The surface this binder covers on FtsE, the cell division ATP-binding protein from Raoultella, is built from helices, strands and loops, with hydrophobic side chains lying among polar and charged ones. Every structure and outcome here is computed rather than measured, so each verdict on binding is a prediction from a modelled interface.

The target sequence is MTNAPTAVPHIELTHIGKAYPNGVRALQDINLTIHQGEIFGIIGRSGAGKSTLLRLFNRLESADSGEIIIHGEPTRRYAPAQLRDLRRRVAMIFQHFNLMSTKTVAQNVELPLKMAGVPRDERRRRVDEMLELVGLSALRDSWPSQLSGGQKQRTGIARALVTQPEILLCDEATSALDPENTYAVLALLREINQRLGLTIILITHEMDVIRTLCDRVAVLEQGKIIEQGEVWQIFGNPQHEVTRSMTGTLHHARPGEPEALAAGRQVVTLHFDGSSGREPNLQQIAGLLGAQASLLSSSCEHIQGRTIGQIRVRLAQPLDLAALRQHGWVADRFTLGTEVIA

The starting design, a 93-residue minibinder, is EEYPDGSFKVIDDGNSITLEKEIKESDNISQFFWANEDILILVTIYVFDGQVKVFVQDVEVPPDSKKEVPSEDYIATWKLEGNKVIIRIEKKS

Computed backbone of the complex, before any changes:
Amino acid sequence: MTNAPTAVPHIELTHIGKAYPNGVRALQDINLTIHQGEIFGIIGRSGAGKSTLLRLFNRLESADSGEIIIHGEPTRRYAPAQLRDLRRRVAMIFQHFNLMSTKTVAQNVELPLKMAGVPRDERRRRVDEMLELVGLSALRDSWPSQLSGGQKQRTGIARALVTQPEILLCDEATSALDPENTYAVLALLREINQRLGLTIILITHEMDVIRTLCDRVAVLEQGKIIEQGEVWQIFGNPQHEVTRSMTGTLHHARPGEPEALAAGRQVVTLHFDGSSGREPNLQQIAGLLGAQASLLSSSCEHIQGRTIGQIRVRLAQPLDLAALRQHGWVADRFTLGTEVIA
Amino acid sequence: EEYPDGSFKVIDDGNSITLEKEIKESDNISQFFWANEDILILVTIYVFDGQVKVFVQDVEVPPDSKKEVPSEDYIATWKLEGNKVIIRIEKKS
């Protein structure tokens, strides 16, 4: 049995290029497949082309070259009516929520249905279902001024989803929120994805958001995708220098700091890139390194069921290389200073 | 007169709406619903490198010109004054 059927393409970009008359090459040879029902992250530094790419997903901008394919159908020659139909199936949420202050929560969520001419009784049913999904049923008759920032965001999400779109685009949707509200919104988006099978495309400059929510990620730099893959792979074994910089402390010692010795004793770094799929066993690690070994630092995360990061240990006795050969499988890589030793 | 939470101002006279938004370097896409007894609209504002596009009910409105918006017989115009986008929507008749 193959697992390929769960990876059905939803949006495919092939050889996409976009340049503006002012000479800006916003995108260069973009190749990307986003699968149905996945949460896909796009991350990059300011000016990397994220905004241009966002505009291509709902075809509010056209590409100069290449093809945008949705559900297997090329969109290059869509008529204006087909483009409007596409835009109705692609909802967007943004950093700022433009809720009408003179409408209740329920009335705000209702607006897209009212615009679509949905009858009142059906509008009421669909709004109530959506408020239950986002956890706002008790606040249906409340006014936006009575809501926290997180509750306003949930109202905006409900409004975007009430028409049952196929794709949700999130453009920096949490960047204006404090950490507590950010995590709550990310958890809600995961729940929506799981319950509705909704394809979510999340565009952000924050790696923490990618780590927390996304299934796969593409790293955009200077109009190019420089790296893409499963989130655990990008964090565990980043290949491009820019990607390594963006994944931060999980894979960087401080510059100039990987010492082979501390206080005259060897310092070994155990690296976990997630490739084995095995969880590190602390007892086996201690057995390999010795009872008197000291932990100097650790930076490890569990990403998509894989341990990613490193630990640095000062040994009480010189490392037994024969034991390392026999039991080195307890980590994915070992280094002494900068030298790989297993 | 009312305006939404955020970075812009709305003047609602019942049969017409004026929306004003200051353009910032961080802006990309903004969407805005507005509803009163006679008007129900969605406005989308795109900003890129000082260039602005405005859509009303998913119909692009050219700058400095009147555009009839289908289905509700709205007339929409917009202009850029310095760093401020000013959008006017009125129900015809």

At the outset, binder Phe33, Leu40 and Leu42 gather around target Met115, and binder Gln31 forms a backbone hydrogen bond to target Asn98. Binder Ile29, Tyr46, Phe48 and Phe55 cover a patch that includes target Arg55, Leu60 and Phe94. Each round makes substitutions in the best binder so far, the template, and is judged against it.

Should p.Phe32Tyr + p.Gln57Asn be considered a gain-of-binding variant? Yes, it is predicted to gain binding, and it becomes the template. On the binder's fourth strand, Phe32 only grazes target Asn98, whereas Tyr32 rests against it. Loop position 57 stays marginal to target Met115. Binder Ser7 gains a hydrogen bond to Asn98 as binder Phe8 loses touch with it. A more polar ring may suit this polar loop, but neither substitution is tested alone.

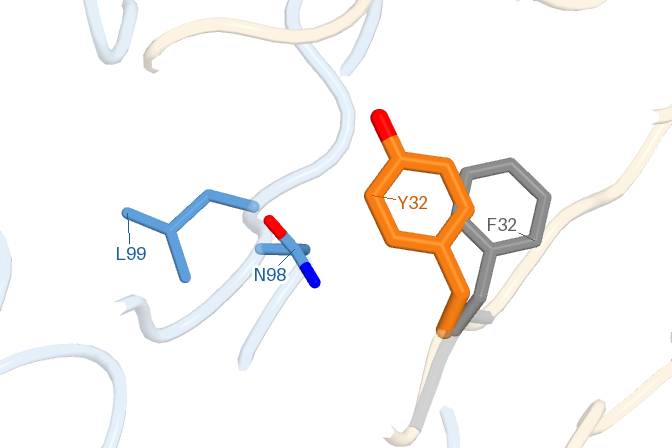
The p.Phe32Tyr site, with the old side chain in gray, the new one in orange, and target Asn98 and Leu99 in blue. Here and below, any dashes link polar atoms that lie close in one sampled model; only those that persist from model to model count as bonds in the text.

Is it true that p.Pro4Val + p.Leu42Phe and the template bind about equally? No, the variant is predicted to bind far worse. In the template, Pro4 on the first strand touches target Ser101, and Leu42 on the fifth meets target Met115. The variant cannot be placed reliably. A bulky ring may crowd Met115, though the valine could also be responsible.

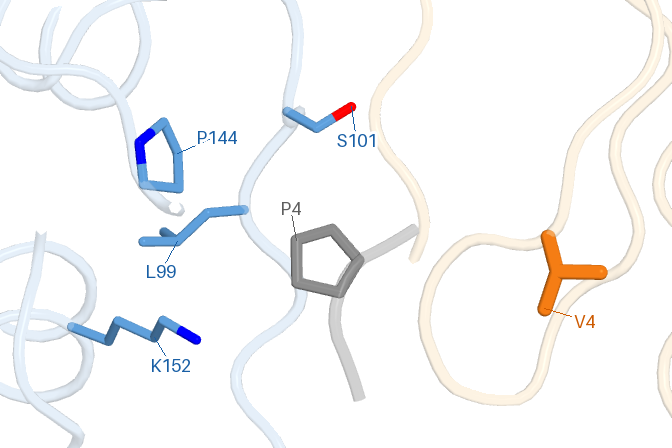
The p.Pro4Val site, overlaid on the template's pose, near target Leu99, Ser101, Pro144 and Lys152.

Relative to the template, is p.Leu40Lys a tighter or a looser binder? Much looser, by prediction. Leu40, on the fifth strand, nestles among target Leu111, Lys114 and Met115, while Lys40 finds no lasting partner. A positive charge probably fits poorly in a greasy patch that already has a lysine at its edge.

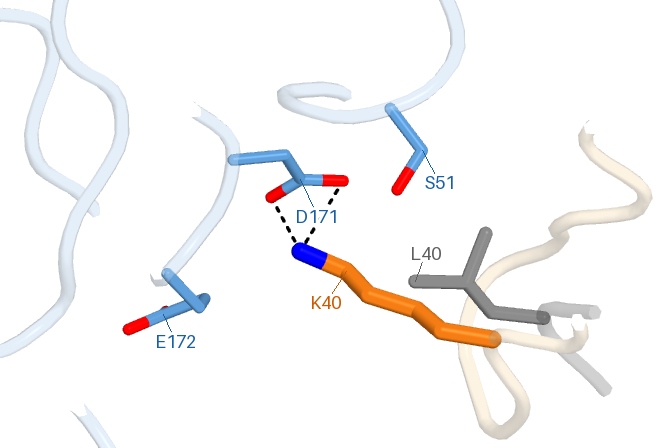
The p.Leu40Lys site in the variant's pose, with the template overlaid, near target Ser51, Asp171 and Glu172.

Would p.Asp49Tyr + p.Asn57Trp tighten or loosen the grip on the target? It is expected to loosen it greatly. Binder Asp49 hydrogen-bonds to target Asn22, and binder Asn57 just brushes target Met115. With large aromatics at both loop positions, no dependable pose emerges. Either the loss of that bond or the added bulk could be the cause.

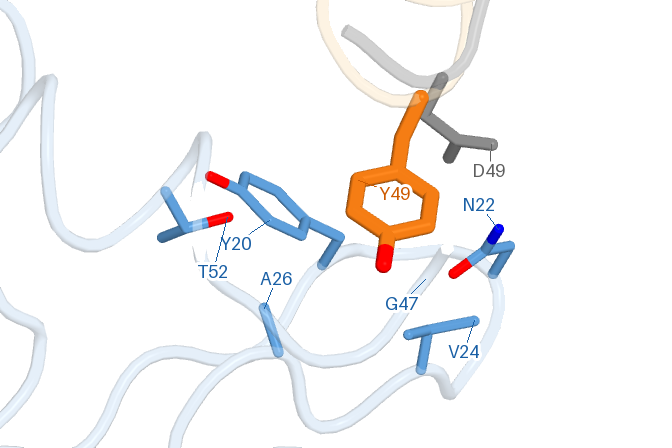
The p.Asp49Tyr site, overlaid on the template's pose, near target Tyr20, Asn22 and Val24.

Is p.Asn28Pro + p.Phe33Lys a poorer binder than the template? Yes, a far poorer one in the model. Binder loop residue Asn28 hydrogen-bonds to target Arg55, and Phe33 on the fourth strand sits among target Leu111, Pro112, Met115 and Arg159. The variant has no trustworthy pose. Lysine would bring charge into a largely hydrophobic pocket beside an arginine, and proline lacks asparagine's hydrogen-bonding amide, so both are plausible causes.

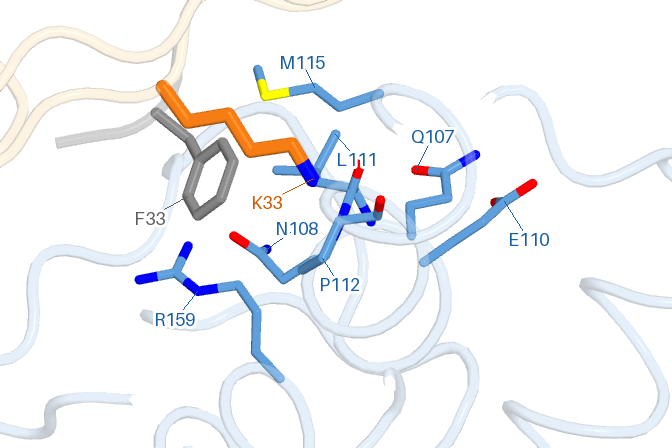
The p.Phe33Lys site, overlaid on the template's pose, near target Leu111, Pro112, Met115 and Arg159.

Does p.Ser7Arg + p.Gln31Asn leave the binder's affinity intact? No, predicted affinity drops sharply. Both original residues hydrogen-bond to target Asn98, Ser7 from a loop and Gln31 through its strand backbone, and Gln31 also leans on target Phe94. The variant's placement is uncertain. Arginine may be hard to accommodate here, or the shorter asparagine may fall short of Phe94.

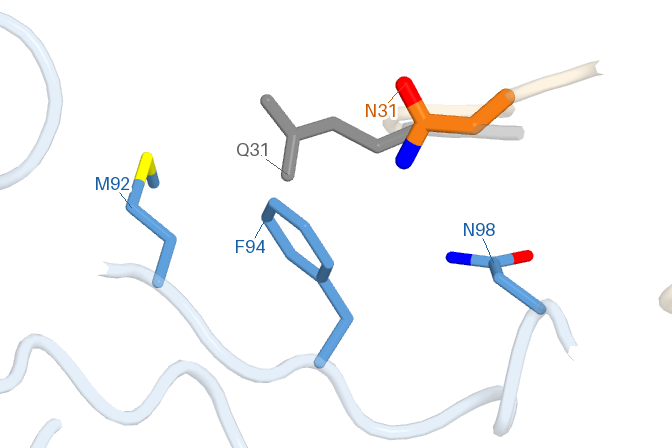
The p.Gln31Asn site with target Met92, Phe94 and Asn98.

Should p.Ile29Ser + p.Leu40Val count as a gain-of-binding variant? Yes, modelled binding improves, and both substitutions enter the template. Binder loop residue Ile29 touches target Leu54, Arg55, Leu60, Met92 and Phe94, whereas Ser29 keeps only Phe94. Val40 retains leucine's hydrophobic neighbours. Binder Lys53 gains a salt bridge to target Glu61, while binder Asn28 gives up its bond to Arg55. Smaller side chains may let the binder settle differently, but the contacts do not clearly explain the gain.

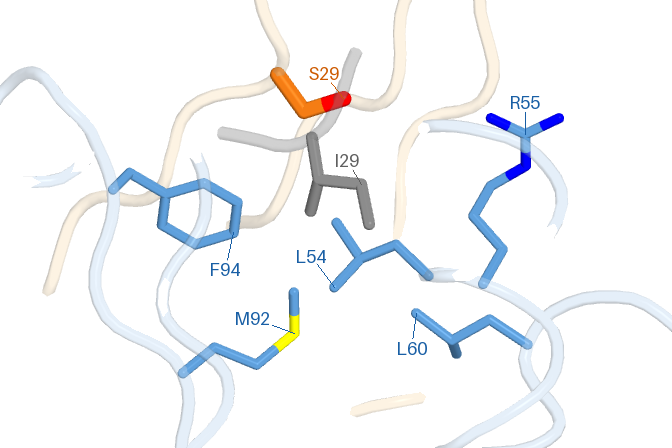
The p.Ile29Ser site with target Leu54, Arg55, Leu60, Met92 and Phe94.

Is it true that p.Tyr46Leu + p.Lys53Asn and the template bind about equally? Yes, the predictions are about equal, and the template stays. On the fifth strand, Leu46 keeps tyrosine's contacts with target Arg55 and Leu60 but misses Met92. On the sixth, Asn53 replaces the salt bridge to target Glu61 with a glancing touch. Binder Phe48 moves from Arg55 to target Val24 and Ala26, perhaps compensating. The salt bridge appears dispensable in this combination.

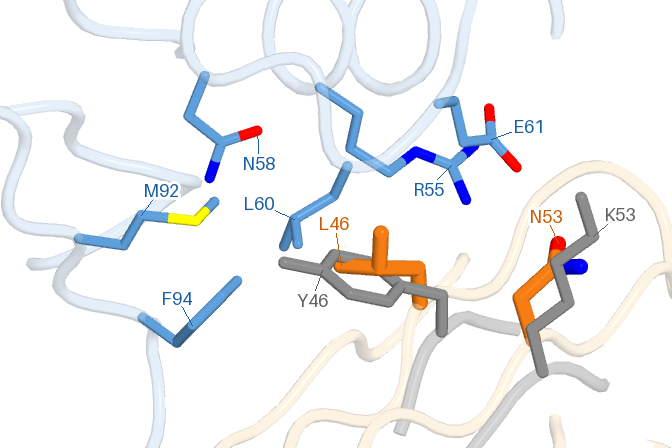
The p.Tyr46Leu + p.Lys53Asn sites with target Arg55, Leu60, Glu61 and Met92.

Is p.Asp5Thr + p.Tyr32Glu a tighter or a looser binder than the template? Looser, according to the model. Asp5, on the first strand, shares a backbone hydrogen bond with target Asn98 and touches target Lys152, while Thr5 bonds instead to the backbone of target Ser101. Glu32 still meets Asn98, but the binder shifts and its Gln31 loses the backbone bond to that residue. Disturbed pairing along this loop may explain the decline.

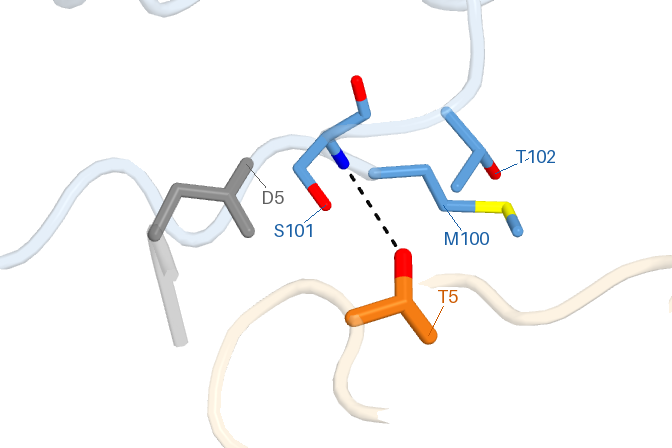
The p.Asp5Thr site in the variant's pose, with the template overlaid, near target Met100, Ser101 and Thr102.

Would p.Pro4Glu tighten or loosen the grip on the target? It is predicted to tighten it, and the variant becomes the template. Neither this template's Pro4 nor the new Glu4 holds a persistent target contact. Next door, however, binder Asp5 now lies against target Met100 and hydrogen-bonds to both the backbone and side chain of target Ser101. The benefit seems indirect, with glutamate perhaps letting the first strand present Asp5 better than rigid proline does.

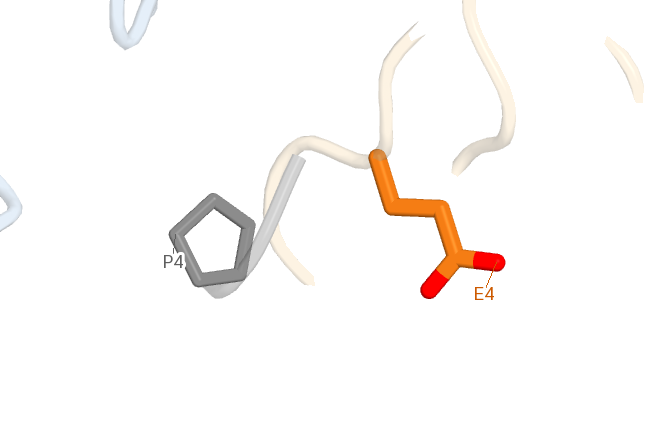
The p.Pro4Glu site in the variant's pose, with the template overlaid and no target residue close enough to draw.

Is p.Val40Ser + p.Leu42Val a poorer binder than the template? Yes, its predicted binding is far poorer. Ser40 lets go of target Leu111, Lys114 and Met115, although Val42 still reaches Met115. The binder shifts, and its Asp5 no longer rests on target Leu99 and Ser101. Serine probably offers too little hydrophobic surface, though the shorter side chain at 42 may contribute.

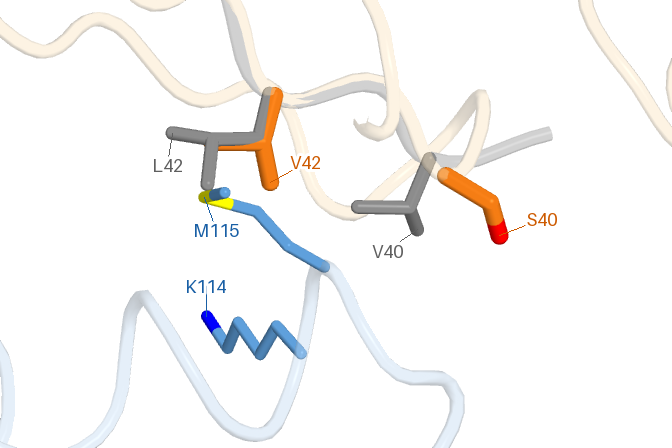
The p.Val40Ser + p.Leu42Val sites in the variant's pose, with the template overlaid, near target Lys114 and Met115.

Does p.Tyr32Phe + p.Val40Leu leave affinity intact? No, computed affinity drops. Both substitutions restore starting residues. Leu40 has the same target neighbours as valine, and Phe32 rests on target Asn98, which this template's Tyr32 only skims. Binder Asp5 gains a bond to Asn98 but loses target Leu99, Met100 and the Ser101 backbone. That rearrangement may matter more than the contacts at either substituted site.

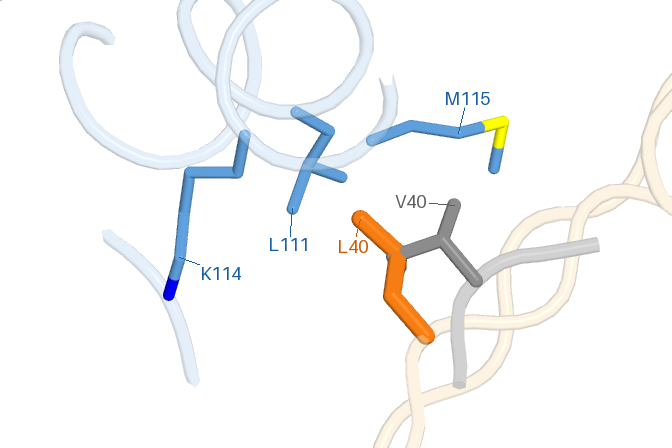
The p.Val40Leu site with target Leu111, Lys114 and Met115.

Should p.Ser7Gln be considered a gain-of-binding variant? No, predicted binding is neutral, and the template is kept. Like serine, Gln7 touches target His96 and hydrogen-bonds to target Asn98 through both backbone and side chain. This loop position seems to accept either uncharged polar residue, with no net reward for extra length.

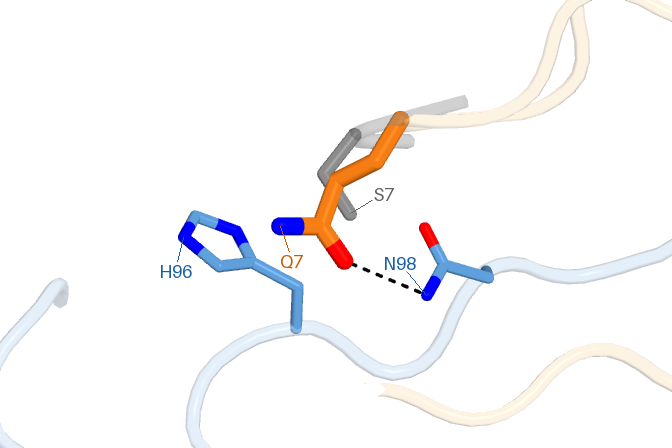
The p.Ser7Gln site with target His96 and Asn98.

Is it true that p.Tyr46Trp + p.Phe48Leu and the template bind about equally? Yes, they are expected to, so the template is unchanged. Position 46 trades target Leu60 and Met92 for Arg55 and Glu61, while its strand neighbour at 48 leaves Arg55 for target Tyr20. Arg55 thus keeps an aromatic partner, and this end of the interface appears to accept several hydrophobic arrangements.

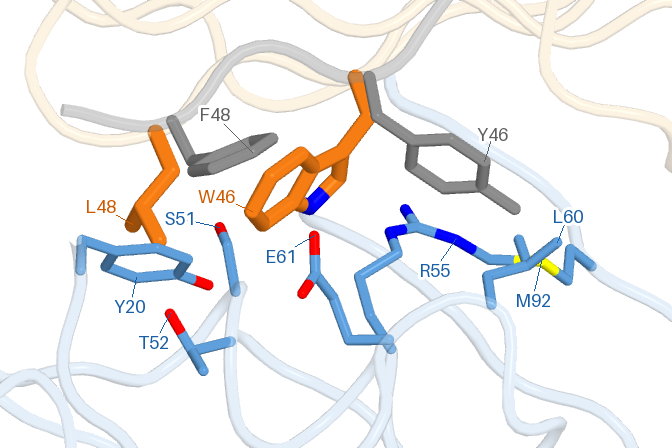
The p.Tyr46Trp + p.Phe48Leu sites with target Tyr20, Arg55, Leu60, Glu61 and Met92.

Relative to the template, is p.Phe8Tyr + p.Ser30Ile tighter or looser? The prediction is looser. On the second strand, Phe8 lies against target Asn98, but Tyr8 only skims it and His96. On the fourth, Ile30 stays as marginal to target Phe94 as serine, so its bulk buys little. Binder Asp5 again loses target Leu99, Met100 and the Ser101 backbone, a possible reason for the drop.

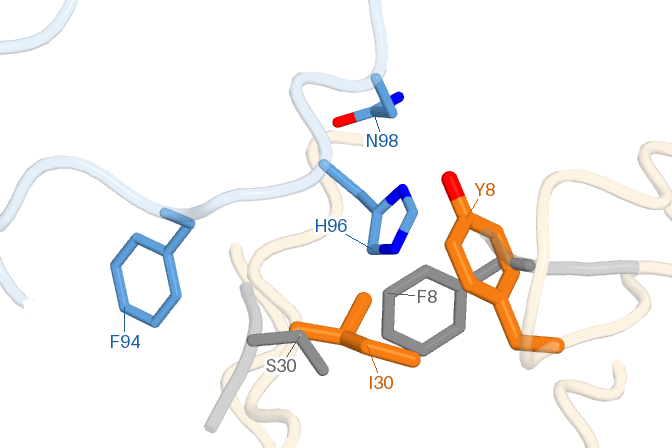
The p.Phe8Tyr + p.Ser30Ile sites with target Phe94, His96 and Asn98.

Would p.Val40Phe tighten or loosen the grip on the target? It is predicted to loosen it greatly. Phe40 reaches target Lys114 and Met115 but loses Leu111. Binder Asp5 and Ser7 part from target Leu99 and His96 respectively, and new bonds to target Gln95 do not compensate. The ring is probably too large for a site that accommodates valine or leucine.

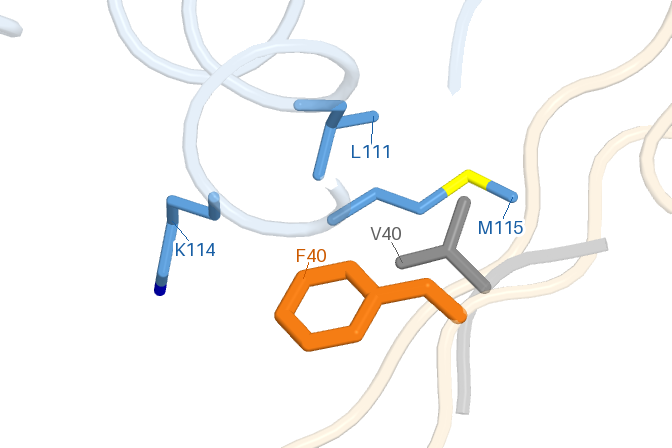
The p.Val40Phe site with target Leu111, Lys114 and Met115.

The best design overall carries p.Pro4Glu + p.Ile29Ser + p.Phe32Tyr + p.Leu40Val + p.Gln57Asn. It is predicted to bind far better than the starting design, with a confidently modelled interface.

Its sequence is EEYEDGSFKVIDDGNSITLEKEIKESDNSSQYFWANEDIVILVTIYVFDGQVKVFVNDVEVPPDSKKEVPSEDYIATWKLEGNKVIIRIEKKS

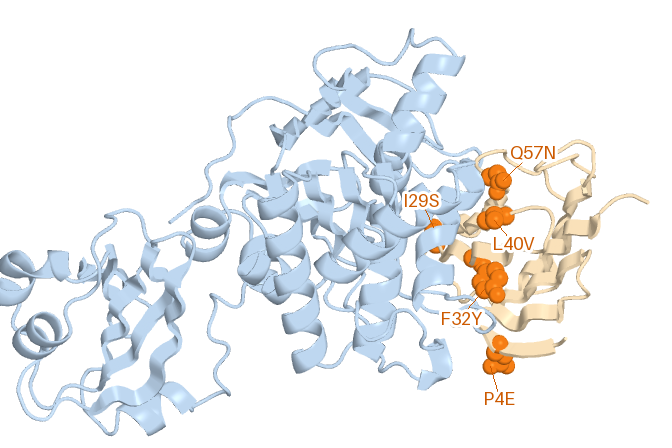
The final complex, with the target in pale blue, the binder in pale orange, and side chains that differ from the start as orange spheres.

Against FtsE, the predictions favor hydrophobic cover for target Leu111, Pro112 and Met115, supplied by binder Phe33, Val40 and Leu42. Position 40 gives the clearest lesson: it suits a modest aliphatic side chain, and lysine or phenylalanine there should be avoided. Ser40, Lys33, Phe42 and Val42 are also suspect, though each is seen only alongside another substitution.

Along the target loop from Phe94 to Ser101, the predictions favor hydrogen bonds from binder Asp5, Ser7 or Gln7, and the Gln31 backbone, with Phe8 beside target Asn98. Glutamate is preferred to proline at position 4, apparently in support of Asp5. Near target Arg55 and Leu60 there is more freedom, with different large hydrophobic residues tolerated at binder positions 46 and 48 and a small serine sufficing at 29. The predictions favor preserving the hydrophobic cluster and the loop's hydrogen bonds together, since new contacts elsewhere generally fail to make up for disturbing them.